# Side-chain swaps in a nanobody against an ArsR family regulator

Target, an ArsR family transcriptional regulator from Candidatus Verstraetearchaeota: MDDKEFSNVAPLDLVILDLLRKKDGSLKDNELFEMLKTMIKDISYSKLNKALMKLELRGKINVSSLKKERLITLKSKEA

Starting nanobody: EVQLVESGGGLVQAGGSLRLSCVASGITIEGLLMAWYRQPPGNERDWVATILGDLKLYADSVKGRFTVSRDNAKNTLYLQMNSLEPEDTATYYCWDDNTEIWGQGTLVTVSS

A model of the two together, with the target as the first chain:
Amino acid sequence: MDDKEFSNVAPLDLVILDLLRKKDGSLKDNELFEMLKTMIKDISYSKLNKALMKLELRGKINVSSLKKERLITLKSKEA
Amino acid sequence: EVQLVESGGGLVQAGGSLRLSCVASGITIEGLLMAWYRQPPGNERDWVATILGDLKLYADSVKGRFTVSRDNAKNTLYLQMNSLEPEDTATYYCWDDNTEIWGQGTLVTVSS
Repeated sequence: MDDKEFSNVAPLDLVILDLLRKKDGSLKDNELFEMLKTMIKDISYSKLNKALMKLELRGKINVSSLKKERLITLKSKEA
Repeated sequence: EVQLVESGGGLVQAGGSLRLSCVASGITIEGLLMAWYRQPPGNERDWVATILGDLKLYADSVKGRFTVSRDNAKNTLYLQMNSLEPEDTATYYCWDDNTEIWGQGTLVTVSS
């Protein structure tokens, strides 16, 4: 990962990106949340939503509607 | 109260090694998302490494040289730093996602 992109990034954001990469670039939000719950004691949906909003604003992911769920997709980063 | 106390810093020659420790009290670190950051003199704080269970992530600048680990029985987070370079000179801080408490840090100085 690029060091200067991470100077102000929370560790949760980095974990989410790693999980997306391991799952071929996409996860439903409920799947991501359940994975995080098995890994982190005190994860909340509010904390997940904040991280997703930050990652989307930085152009790292796309969040789209999929029926009653959201699909979180890793974006290709261009220089 | 929750405290994270870093130690193990010092002066070391380039190519040398140091092991930093972060002892936690008031909180059990097992299952927590934790990280090491460093702040070079006169610069902003940079992320170094993250640990969550068996998941370990590293900044590109330290990958292959640094290893993060924890000992749950001792409630302690470690950073093993090998092949140190002058660019690694910084105050190193451990951090956990929930408390946002920073200790005083531990200074690492790498001389050429």

The site was a largely hydrophobic, helical patch formed by target P11, L12, L14, V15 and M39, together with loop residue I40. Target D18 and K47 added charges, and the backbone of target V9 made a hydrogen bond with nanobody Y37. Numbering is sequential along each chain and follows no antibody scheme.

All structures and binding effects here were computed rather than measured, and they may be mistaken.

## 1. L52Y/W95F

Nanobody L52, in CDR2, lay against target M39 and I40, while W95, in CDR3, rested on target P11. The mutant ranked far worse than the starting design. It had no reliable bound pose, and either swap could have been responsible.

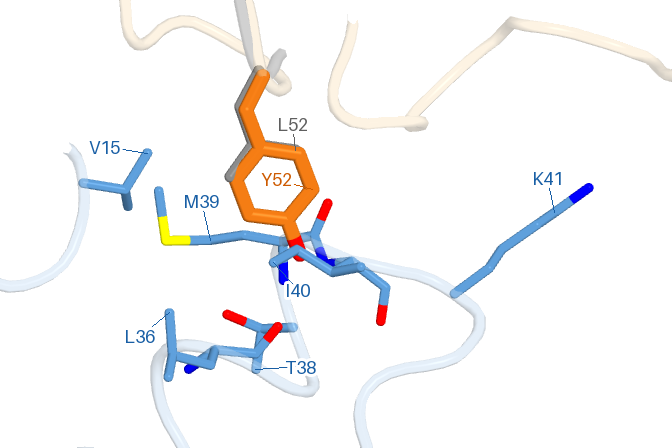
L52Y overlaid on the earlier pose near target V15, M39 and I40, with the old side chain gray, the new one orange and target residues blue. Dashes in these pictures mark polar contacts in a single prediction; the description keeps to bonds found in a majority of the models.

## 2. L33I/L55H

In the nanobody, L33 of CDR1 covered target P11 and L12, and L55 of CDR2 met target V15. Together the swaps were computed to be unfavorable, and the binding geometry became uncertain. Isoleucine branches closer to the backbone and histidine is more polar, so either may have suited these nonpolar contacts less well.

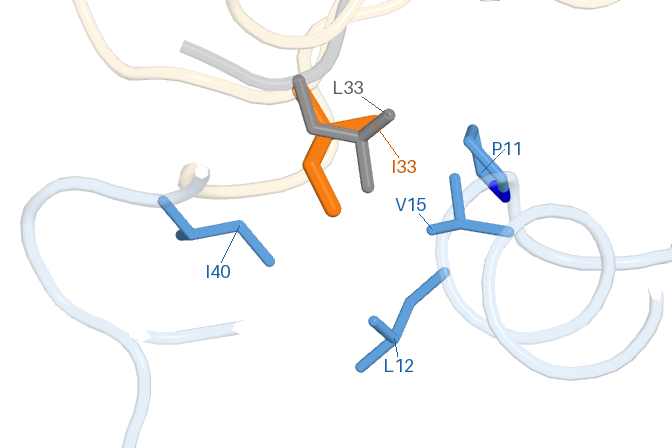
L33I beside target P11, L12, V15 and I40.

## 3. L52Y

This time only the leucine facing target M39 and I40 was replaced. The mutant was predicted to bind much more weakly, with no dependable pose. Tyrosine alone was therefore enough to account for the first mutant's result, perhaps because its long, rigid ring did not fit the space leucine filled.

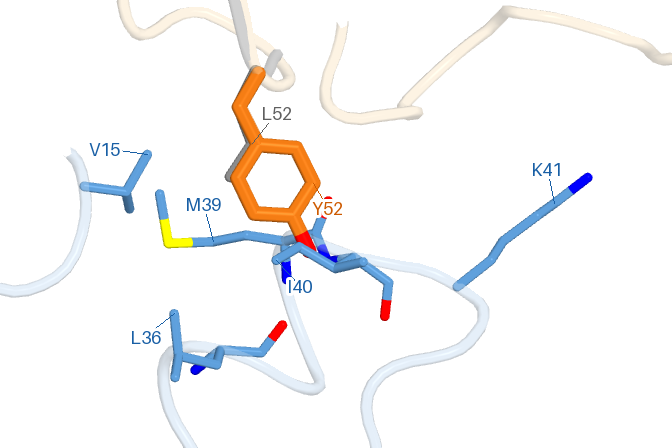
L52Y superimposed on the earlier pose, near target V15, L36, M39 and I40.

## 4. L33E/L55V

The nanobody leucines on target P11 and L12 (position 33) and V15 (position 55) became glutamate and valine. This pair was expected to hurt badly, and no convincing complex emerged. Burying a carboxylate against hydrocarbon is costly, although the shorter valine may also have lost contact.

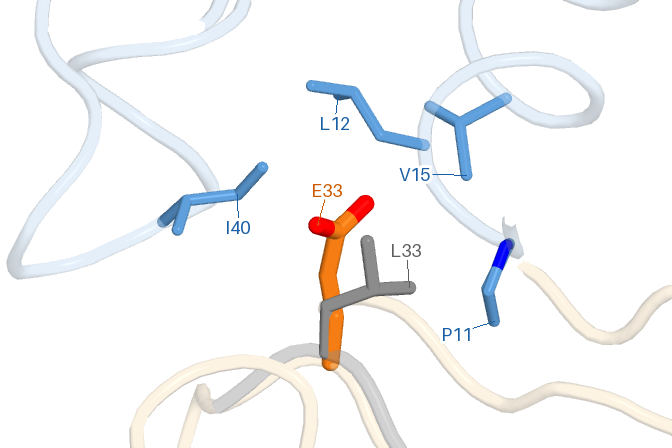
L33E overlaid on the earlier pose, near target P11, L12 and V15.

## 5. L57I/N98K

Nanobody L57, in CDR2, lay across target L14, V15 and D18, whereas N98, in CDR3, only grazed target D42. The mutant ranked worse and could not be placed with confidence. Altered branching at the more closely packed position 57 was a plausible cause, but the lysine could not be excluded.

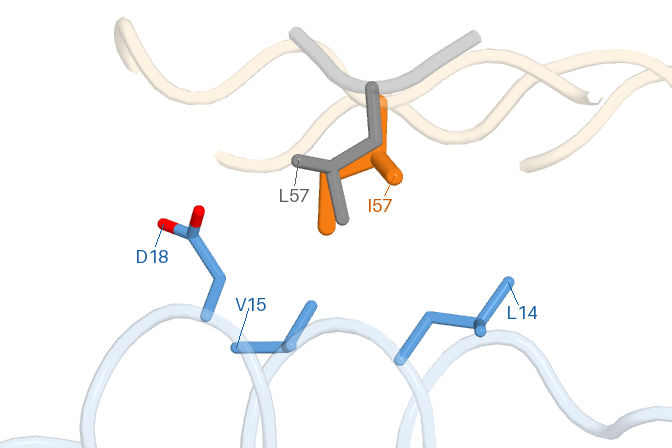
L57I next to target L14, V15 and D18.

## 6. L57R/N98Y

Arginine replaced the leucine spanning target L14, V15 and D18, and tyrosine replaced the asparagine near target D42. The combination was computed to be strongly unfavorable, leaving the pose unresolved. Arginine might have paired with D18, but it also brought charge to a partly hydrophobic surface and close to target R21. Its effect was not separated from the tyrosine's.

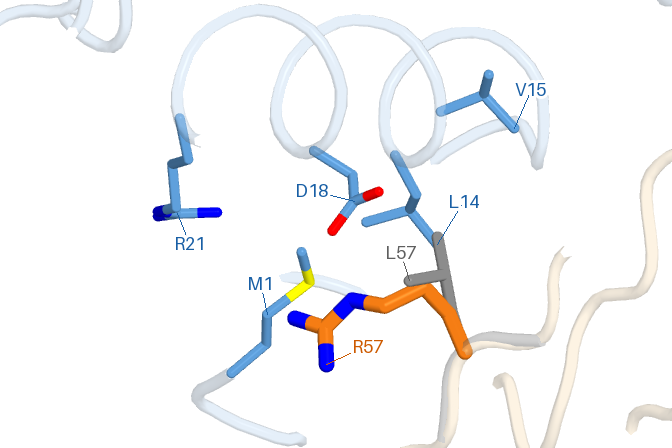
L57R superimposed on the earlier pose, near target L14, V15, D18 and R21.

## 7. L57Y

A single swap put tyrosine in place of the leucine on target L14, V15 and D18. The mutant ranked about the same and was not carried forward.

Tyrosine kept those contacts and added a hydrogen bond to D18. Elsewhere, nanobody L32 and D97 gained packing against target K41 and K47 respectively, while nanobody L55 lost its contact with V15. The ring apparently preserved the nonpolar cover, with gains and losses roughly cancelling.

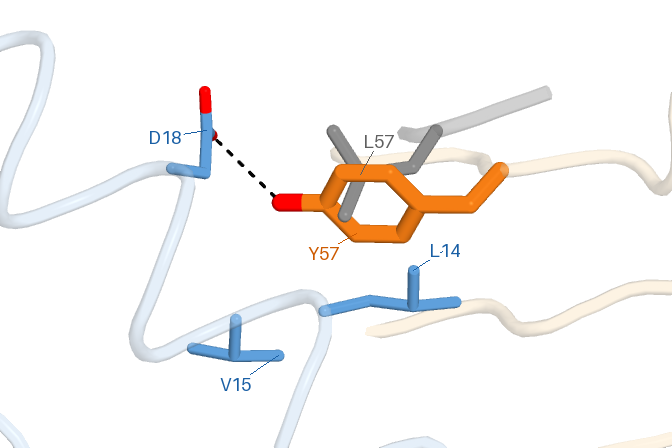
L57Y with target L14, V15 and D18.

## 8. E30R/A59R

Both nanobody positions were peripheral: E30, in CDR1, brushed target K41, and A59, in CDR2, brushed target D3. The mutant was predicted to bind more tightly and became the running best.

R30 made no lasting contact, and R59 only skimmed D3, so direct contacts did not explain the gain. Removing a negative charge and adding positive ones may have suited nearby acidic target residues, but neither swap was tested alone.

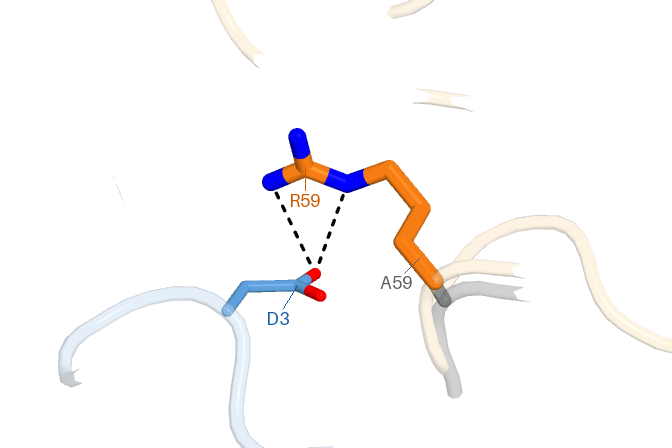
A59R near target D3.

## 9. L52M/L57F

In the running best, nanobody L52 touched target V15, M39 and I40, and L57 touched target L14, V15 and D18. Although both replacements were hydrophobic, the mutant ranked far worse and lacked a trustworthy pose. Since a ring had been tolerated at 57, suspicion fell on methionine's unbranched shape at 52, though phenylalanine also lacked tyrosine's hydroxyl for D18.

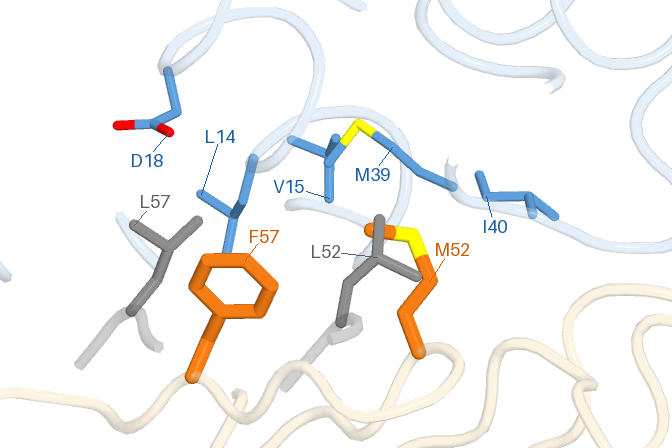
L52M/L57F among target L14, V15, D18, M39 and I40.

## 10. L52Y

Tyrosine again replaced the leucine against target V15, M39 and I40, now with R30 and R59 in the nanobody. The swap was expected to hurt severely, and the pose was once more uncertain. The peripheral arginines had evidently not relieved what looked like a local problem of fit.

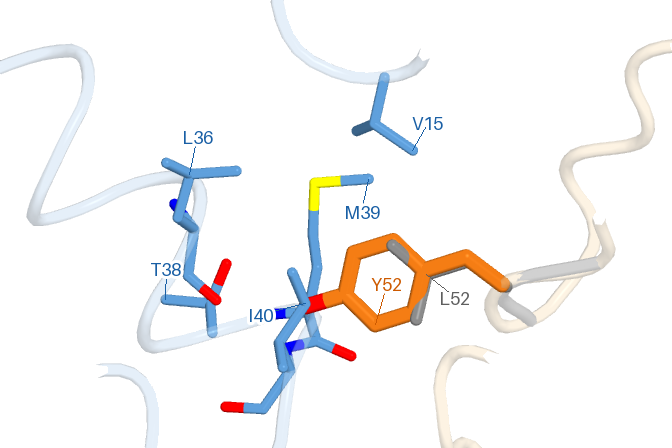
L52Y overlaid on the earlier pose, near target V15, T38, M39 and I40.

## 11. L57N

Asparagine took the place of the leucine lying over target L14, V15 and D18. Predicted binding was much weaker, with no well-defined complex. Both asparagine and tyrosine can donate a hydrogen bond, but only tyrosine offers a broad nonpolar face. Covering L14 and V15 thus probably mattered more than supplying a polar partner for D18.

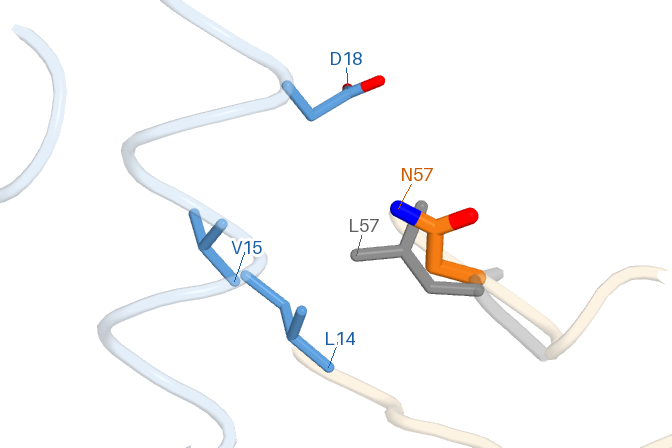
L57N beside target L14, V15 and D18.

## 12. L52R/R59Q

Nanobody L52 sat against target V15, M39 and I40, while R59 made only glancing contact with target D3. These swaps were computed to be highly unfavorable and gave no credible pose. A long, charged side chain in the hydrophobic contact at 52 was the likelier cause, though the change at 59 may have contributed.

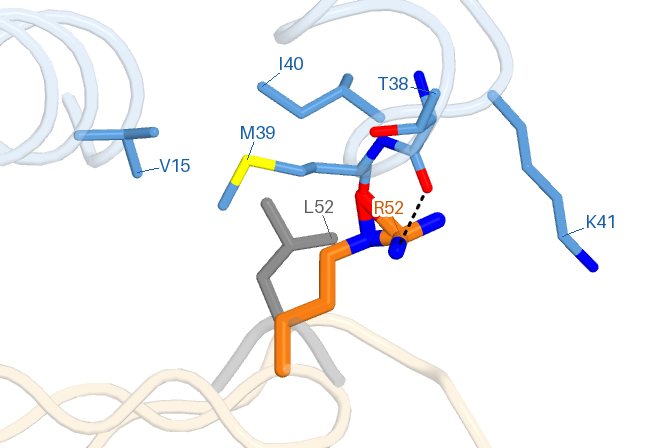
L52R near target V15, M39, I40 and K41.

## 13. T50V

Nanobody T50, in CDR2, was only loosely in touch with target P11, L14 and V15. The mutant ranked better, so V50 joined R30 and R59 in the running best.

Valine packed against P11. It has nearly the shape of threonine, with a methyl in place of the hydroxyl, so it probably improved the nonpolar contact without forcing its neighbors to move.

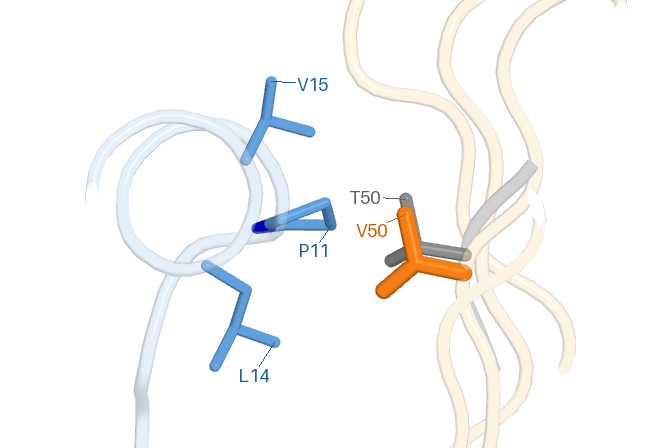
T50V with target P11, L14 and V15.

## 14. L33K/L57K

Lysines replaced nanobody L33, on target P11 and L12, and L57, on target L14, V15 and D18. The mutant was predicted to bind far more weakly and had no settled pose. Target D13 and D18 were nearby, but any attraction to them was probably outweighed by putting charges on the hydrophobic patch. The lysines' separate effects remained unknown.

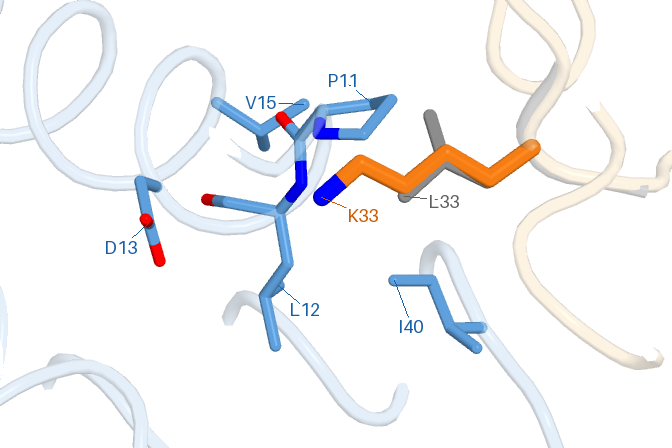
L33K superimposed on the earlier pose, near target P11, L12, D13 and V15.

## 15. R59A/W95F

Nanobody R59, which by now had no persistent target contact, reverted to alanine, and W95, on target P11, became phenylalanine. The pair was expected to help greatly, and the mutant became the running best.

F95 stayed on P11, and A59 made no regular contact. Nanobody L33 gained packing against target V15, and nanobody D97 against P11. The smaller ring may have let the surrounding side chains close in, although the reversion could share the credit. The result also supported L52Y as the cause of the first mutant's loss.

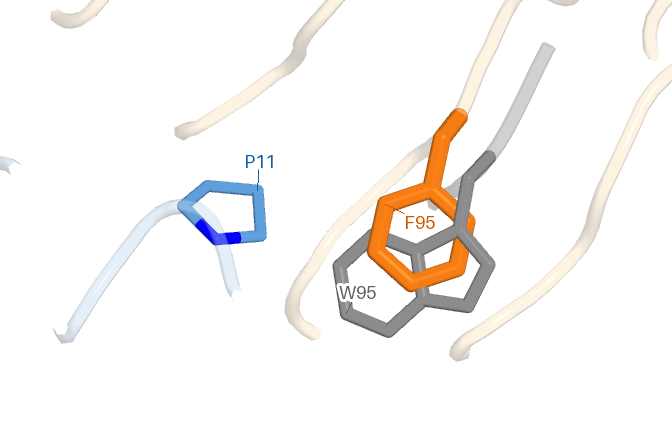
W95F against target P11.

## 16. L57K/N98Q

Nanobody L57 rested on target L14 and D18, and N98 had no consistent partner. The mutant ranked far worse and was not kept.

K57 formed a salt bridge with D18, but it lost the packing on L14 and came close to the positive charge of target R21. Q98 only grazed target K41 and D42, and nanobody W47 gained contact with target V9. The salt bridge seemingly could not pay for the lost packing and the repulsion, though Q98's share was not isolated.

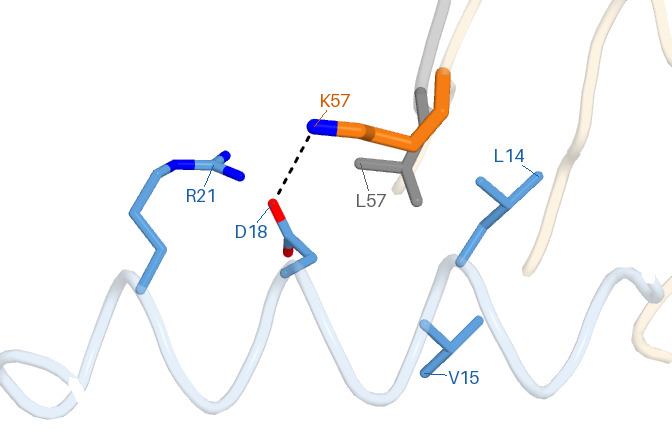
L57K among target L14, V15, D18 and R21.

## What the target wants from a binder

The best design overall was mutant 15, carrying E30R/T50V/W95F relative to the start: EVQLVESGGGLVQAGGSLRLSCVASGITIRGLLMAWYRQPPGNERDWVAVILGDLKLYADSVKGRFTVSRDNAKNTLYLQMNSLEPEDTATYYCFDDNTEIWGQGTLVTVSS

It ranked far better than the starting nanobody, and its interface was predicted with confidence.

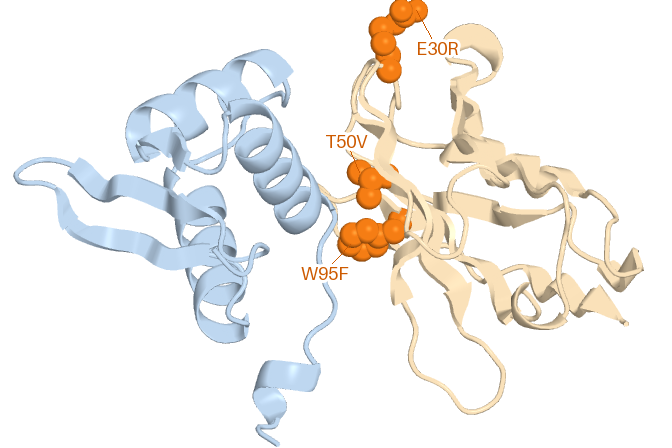
The whole final complex, with the target pale blue, the nanobody pale orange and side chains that differ from the start as orange spheres.

The predictions favored a close, nonpolar enclosure of target P11, built from nanobody L33, A35, Y37, V50, F95 and D97. Valine was preferred to threonine at 50, and phenylalanine at 95 was part of the largest gain. Polar anchors flanked this core: Y37 hydrogen-bonded to the backbone of target V9, and D97 made a salt bridge and a backbone hydrogen bond with target K47. R30 was retained without a demonstrated role.

Along the rest of the patch, the predictions favored leucines. Nanobody L52, against target V15, M39 and I40, appeared especially sensitive to shape. Position 57 needed a substantial nonpolar surface beside nanobody W47 on target L14, with tyrosine a roughly equal alternative to leucine. L33 and L55, both touching target V15, also seemed worth keeping, although they were changed only in pairs.

The swaps to avoid, by these predictions, were tyrosine at 52, asparagine at 57 and probably any charged residue at 33, 52 or 57, even one able to pair with target D18.